# Fitting a minibinder to a UbiC transcription regulator-associated domain

A phenylalanine, set in a loop between two strands, is the most distinctive residue of this site. The target is a UbiC transcription regulator-associated domain-containing protein from Brachybacterium, possibly just one domain of it, and the binder has 73 residues.

Target sequence: MTHADLPATRNDFLLASLAKPGDTHTLPGQAPSTITKVEEGIDLNFRRRVLIYTEASGPVPIDYSPRAYIPVTPA

Starting binder: MEIELEGGGRFSAEAEGDFLRFTPRPSNLSKSELRRIRREVLRSLVREASKISPELAERYQAAIDVFFDGLLQ

This is the structural model for those sequences.
Amino acid sequence: MTHADLPATRNDFLLASLAKPGDTHTLPGQAPSTITKVEEGIDLNFRRRVLIYTEASGPVPIDYSPRAYIPVTPA
Amino acid sequence: MEIELEGGGRFSAEAEGDFLRFTPRPSNLSKSELRRIRREVLRSLVREASKISPELAERYQAAIDVFFDGLLQ
Repeated sequence: MTHADLPATRNDFLLASLAKPGDTHTLPGQAPSTITKVEEGIDLNFRRRVLIYTEASGPVPIDYSPRAYIPVTPA
Repeated sequence: MEIELEGGGRFSAEAEGDFLRFTPRPSNLSKSELRRIRREVLRSLVREASKISPELAERYQAAIDVFFDGLLQ
């Protein structure tokens, strides 16, 4: 099913599928960090994922469902 | 594998274990470019998988088709 019916934000969180490089990602209790790269993928059981890379995370992305609301503030 | 994007820049697709990864996120591309990329990804990744087994090639084909069908609706 598409994301056409999902609101872009809930409770000041952004839908993961809308996150872009340049947006700000802030984990609880941590300093805000700029998103440097966003990837998408699918596993062999058809699970879709959004991979968020930040200045703080370096080479290890944060893995989210595309339907998750995440602590990202649009730039 | 890497593909030149129409607006400049590059798109890459890689298989890492049971996960197929696309950079940058292709949901932001036009539908015509998504169709071109789908063809190139299928050709490349399914060919690589078939060197391992025909069963893996079928699984890659199915996963790639599911992924891009969801983007092209």

The binder's third strand pairs with the target strand carrying E40 and I42, while its second helix covers target I42, L44 and that phenylalanine, F46. All structures and binding effects here come from computation rather than measurement. Each trial mutates the incumbent, the best binder so far, and is compared with it.

## Trial 1: G70L/Q73R

Binder G70, in the second helix, grazes target R48, and terminal Q73 has no stable contact. G70L/Q73R seems to leave predicted complex formation essentially unaffected, so the incumbent stays. L70 packs against target T2 and R48, but binder F67 stops packing on R48, perhaps cancelling the gain.

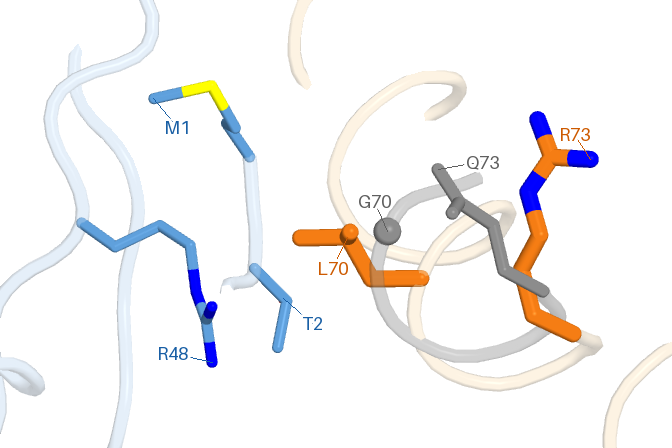
G70L/Q73R near target T2 and R48, with old side chains gray, new ones orange and target residues blue. Each close-up shows one of several predicted models, with close polar atoms joined by dashes; the text goes by what most predictions agree on, which may be fewer bonds.

## Trial 2: R25P/G70E

Binder loop residue R25 hydrogen-bonds to the backbone of target S17, A19 and V38, and G70 skims target R48. For R25P/G70E, predicted binding improves, making this the incumbent. P25 gives up those hydrogen bonds but rests on target V38, E39 and E40, while E70 forms a salt bridge with target R48. Loop stiffening, charge pairing or both could be responsible.

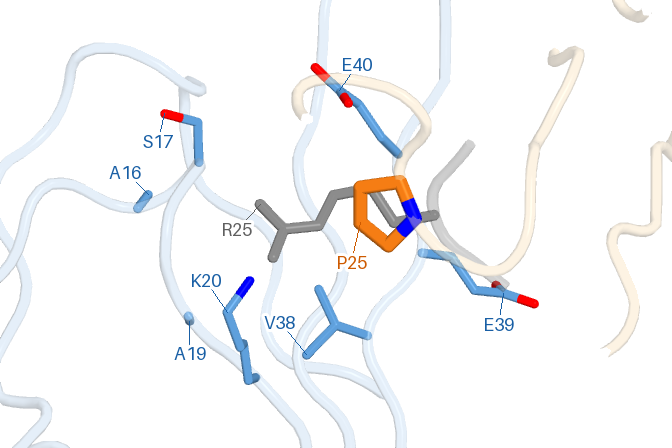
R25P beside target S17, A19, V38, E39 and E40.

## Trial 3: P25S/A63F

Binder P25 lies against target V38 through E40, and helical A63 against target F46. When P25S/A63F is introduced, the modelled complex is weaker. S25 adds hydrogen bonds and F63 reaches target I42 through L44, but binder R59 and Y60 lose their packing on L44. The bulky ring may displace the helix.

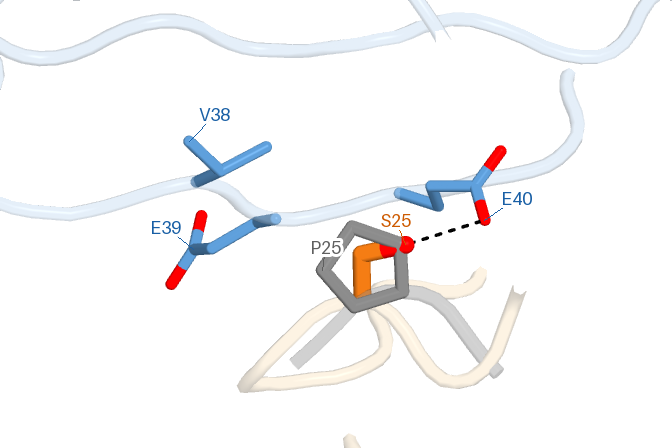
P25S beside target V38, E39 and E40.

## Trial 4: R59P/F67I/E70R

Along the binder's second helix, R59 touches target L44, F67 covers target E40 through I42, and E70 pairs with target R48. With R59P/F67I/E70R, the binder is predicted to bind much less tightly. No reliable bound arrangement emerges. Proline may disrupt the helix, and R70 would face another positive charge.

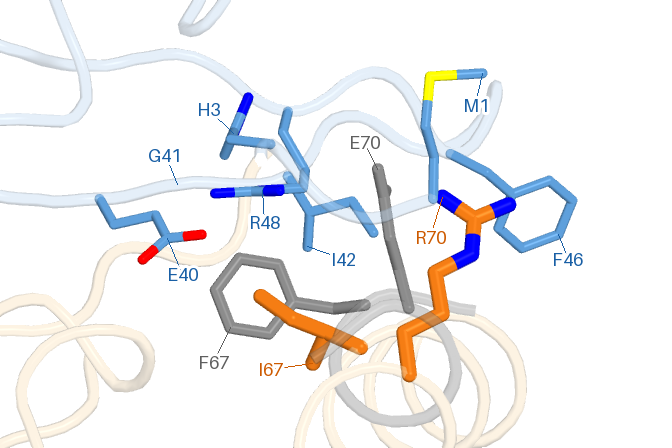
F67I/E70R near target E40, I42 and R48.

## Trial 5: P25I/A63L

Binder P25 contacts target V38 through E40, and A63 meets target F46. Relative to the incumbent, P25I/A63L seems to strongly disfavor predicted complex formation. L63 spreads across target I42 through L44, but I25 only brushes target E40, and binder T23 loses its hydrogen bond to target E39. Crowding at 63 or a rearranged loop could explain this.

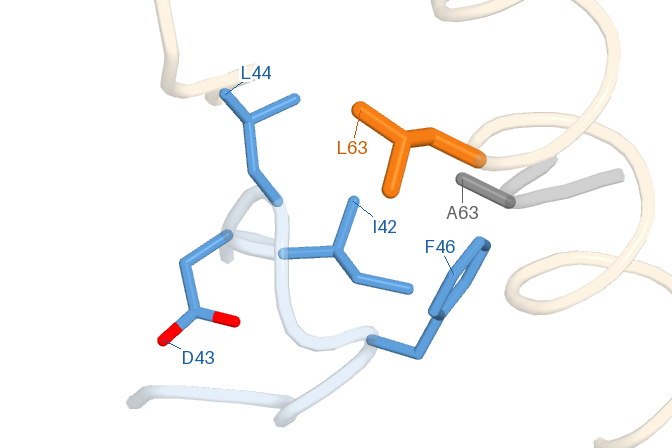
A63L against target I42, D43, L44 and F46.

## Trial 6: D18G/L20F/R59S/A63I

Binder D18 and L20 make backbone hydrogen bonds with target L44 and I42, respectively; R59 touches target L44, and A63 target F46. For D18G/L20F/R59S/A63I, computed binding deteriorates. The backbone bonds survive and I63 gains contacts, but G18 and S59 largely release target L44. Thinner coverage of that leucine, or bulk at 63, may be the cost.

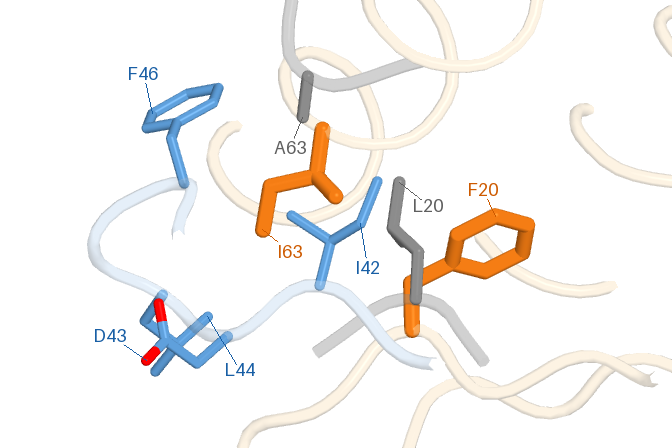
A63I/L20F near target I42, L44 and F46.

## Trial 7: E14R/F19M/R21K/T23S

Binder E14, on the second strand, has no lasting contact. On the third, F19 covers target G41 through D43, R49 and L51, while R21 and T23 make polar contacts with target E39. When E14R/F19M/R21K/T23S is introduced, the predicted complex is tighter, and this becomes the incumbent.

R14 takes over the salt bridge to target E39, despite approaching positively charged target K37. Binder M19 and K21 pack on target L51, and S23 on target E39. The relocated charge pair may help, but no mutation is isolated.

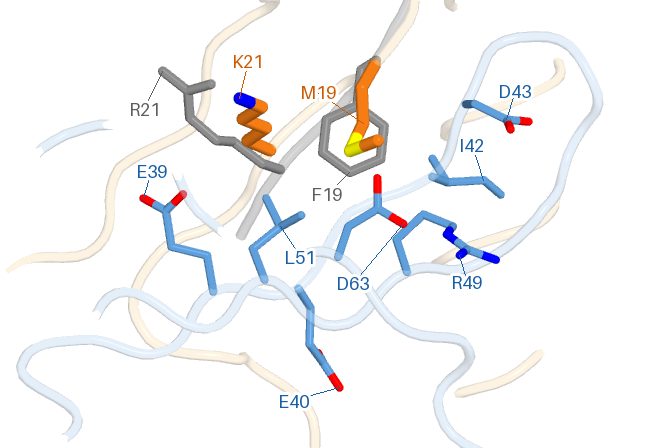
F19M/R21K near target E39, R49 and L51.

## Trial 8: R14H/P26E/R59P/A63V

Binder R14 pairs with target E39, while P26, R59 and A63 touch target E40, L44 and F46, respectively. With R14H/P26E/R59P/A63V, the binder appears to bind far less tightly in the model. Its placement is uncertain. Plausible causes include a helical proline again, a weakened charge pair, and repulsion between binder E26 and target E40.

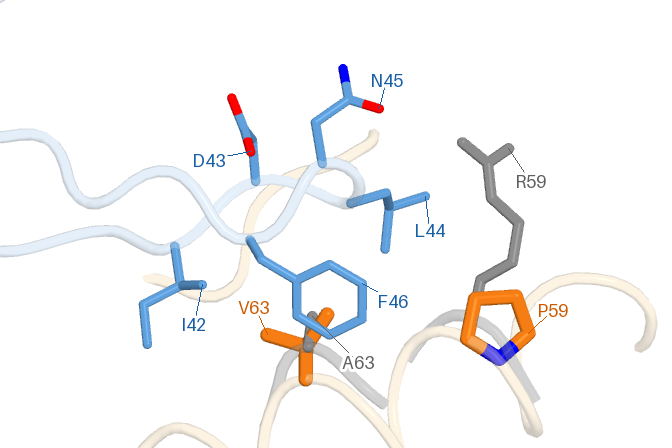
A63V/R59P near target L44 and F46.

## Trial 9: F22H/V66A/E70D

Binder F22 bonds to the backbone of target E40, V66 packs on target I42 and F46, and E70 pairs with target R48. F22H/V66A/E70D is predicted to strongly disfavor complex formation. H22 keeps the backbone bond and D70 the salt bridge, but A66 hardly reaches target F46, and D70 no longer packs on R48. Polar contacts apparently cannot make up for lost packing.

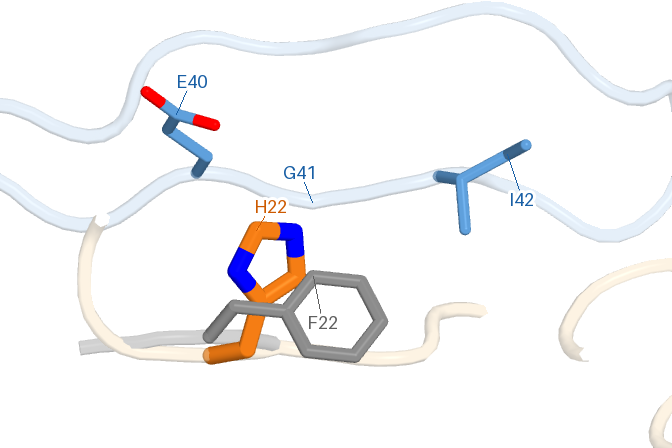
F22H beside target E40, G41 and I42.

## Trial 10: P24L/R59Y

Binder loop residue P24 grazes target V38, and R59 rests on target L44. For P24L/R59Y, predicted binding persists about unchanged, and the incumbent stays. L24 packs on target V38 and E39, and Y59 hydrogen-bonds to the backbone of target I42 and D43. Binder D18 loses its backbone bond to target L44, possibly offsetting these gains.

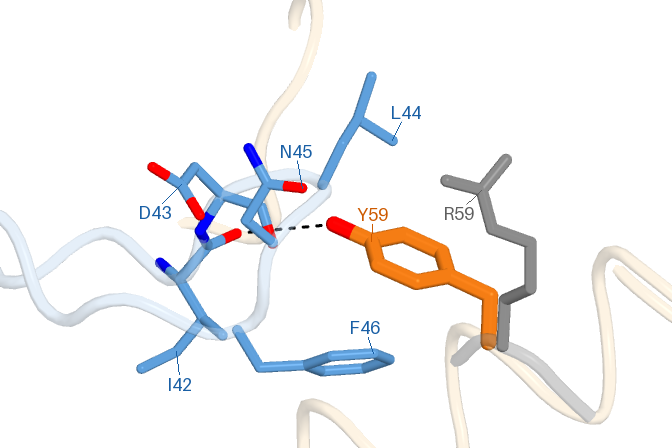
R59Y beside target I42, D43, L44 and F46.

## Trial 11: F22Q/S23N

In the binder's pairing strand, F22 contacts target E40 and G41, and S23 touches target E39. When F22Q/S23N is introduced, the computed complex is much weaker. No dependable binding geometry is found. Both polar replacements of F22 accompany large setbacks, suggesting that its hydrophobic ring supports the strand.

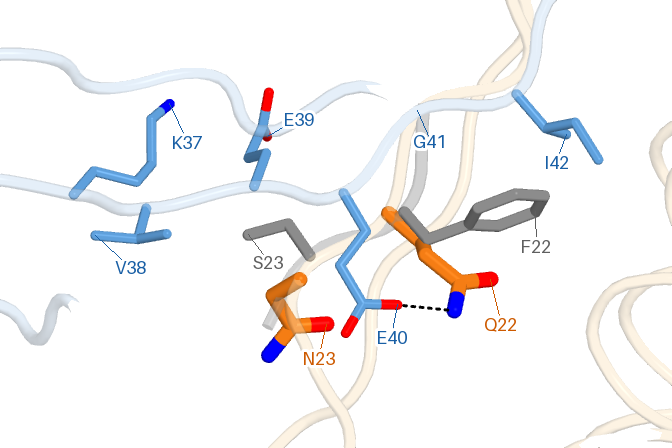
F22Q/S23N along target V38 through I42.

## Trial 12: R14E/K21R/P25R

Binder R14 pairs with target E39, K21 touches target L51, and P25 covers target V38 through E40. With R14E/K21R/P25R, which restores starting residues, the binder is expected to bind less tightly. E14 loses contact, although R21 and R25 form salt bridges with target E39 and E40. The contacts alone do not explain the decline.

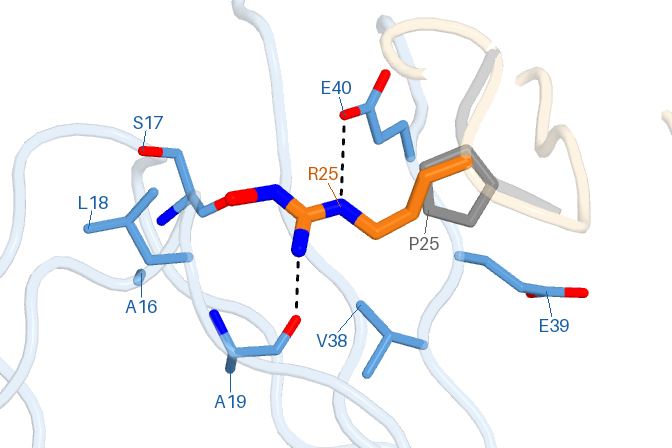
P25R near target S17, A19, V38 and E40.

## Trial 13: P26T/E40L/D65N

Binder P26 rests on target E40, while the binder's own E40 and D65, in its first and second helices, lack steady contacts. P26T/E40L/D65N seems to favor predicted complex formation and becomes the incumbent.

T26 hydrogen-bonds to target E40 through both backbone and side chain, which proline cannot do, and binder V66 gains a backbone bond to target R48. L40 and N65 stay out of contact, but removing their negative charges may also help near an acidic strand.

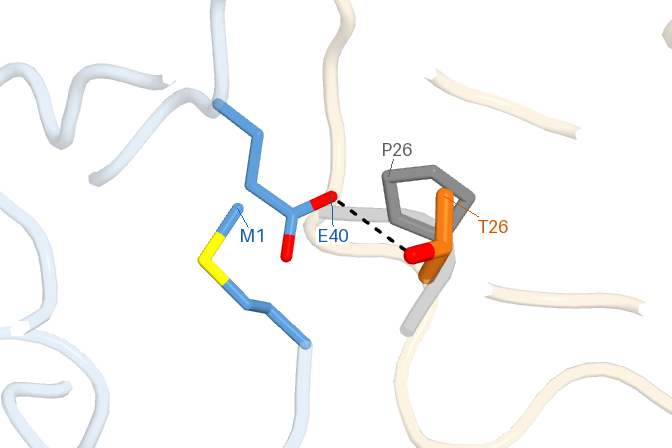
P26T beside target M1 and E40.

## Trial 14: L20N/E70Q

Binder L20 pairs its backbone with target I42, and E70 forms the salt bridge to target R48. For L20N/E70Q, predicted binding deteriorates sharply. The binder finds no trustworthy placement. Glutamine cannot supply the negative charge, and asparagine may destabilize the pairing strand.

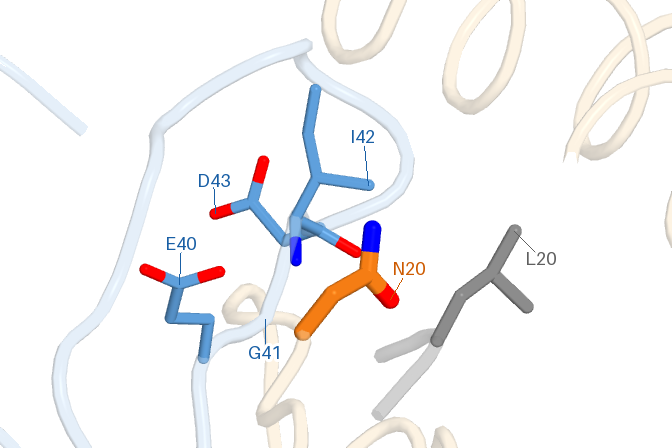
L20N near target E40 through D43, with the variant overlaid on the earlier design's pose.

## Trial 15: M19N/F67H

Binder M19 packs on target G41, R49 and L51; F67 packs on target E40 and I42, and its backbone bonds to target R48. When M19N/F67H is introduced, the modelled complex is far weaker. H67 hydrogen-bonds to target E40 and R48, but N19 only skims target I42 and D43. Losing hydrophobic surface probably outweighs the polar contacts.

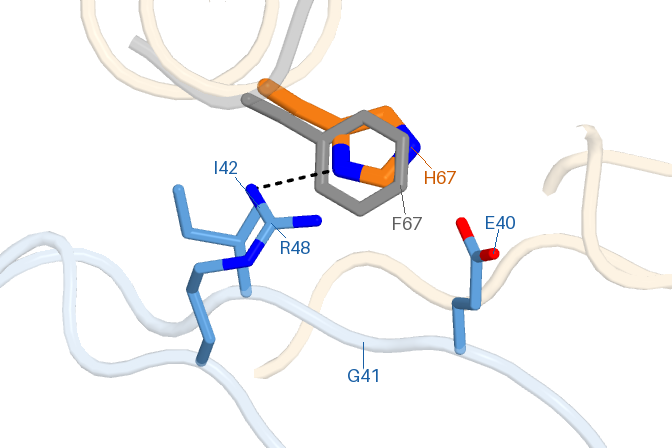
F67H among target E40, I42 and R48.

## Trial 16: D18G/L20F

Binder D18 and L20 bond to the backbone of target L44 and I42, respectively. With D18G/L20F, the binder appears to bind about as tightly in the model, so the incumbent stays. G18 loses its bond, while F20 keeps its own and packs on both target residues. This tolerance points toward R59S or A63I as the problem in trial 6, although the background differs.

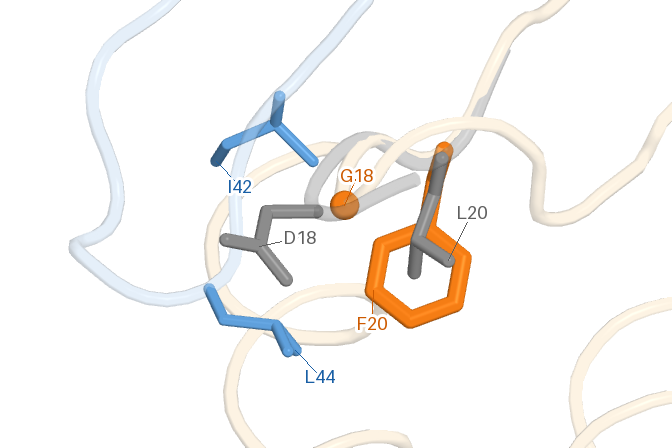
L20F/D18G beside target I42 and L44.

## What this target wants

The best design comes from trial 13 and carries E14R/F19M/R21K/T23S/R25P/P26T/E40L/D65N/G70E. It is predicted to bind far better than the starting binder, with a confidently modelled interface.

Final binder: MEIELEGGGRFSARAEGDMLKFSPPTSNLSKSELRRIRRLVLRSLVREASKISPELAERYQAAINVFFDELLQ

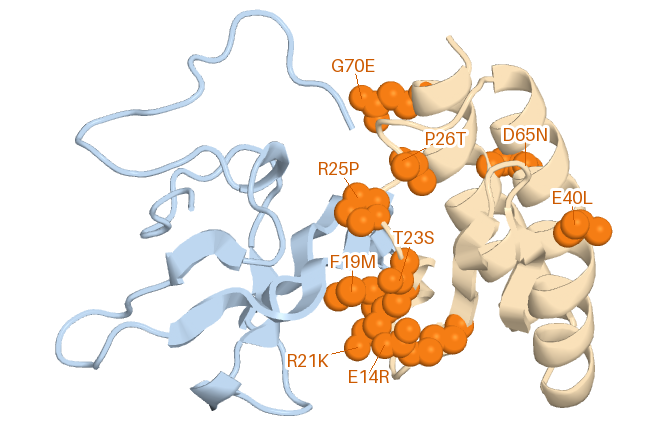
The final complex, with the target pale blue, the binder pale orange and side chains that differ from the start as orange spheres.

The predictions favor a binder strand that pairs with the backbone of target E40, I42 and L44, with hydrophobic side chains at binder positions 19, 20 and 22. Over target I42 and F46, they favor a helix with a small alanine at 63, valine at 66 and phenylalanine at 67. Binder position 59 covers target L44, and either arginine or tyrosine appears acceptable.

Around this core, the favored binder offers R14 to target E39, E70 to target R48, and P25 and T26 to the region of target V38 and E40.

The predictions argue against proline at binder position 59, larger residues at 63, polar replacements in the hydrophobic core, and giving up P25 or E70. Because mutations always came in groups, these preferences are inferences from combinations. Extra contacts often arrive at the expense of existing ones, so judge each mutation by the whole interface.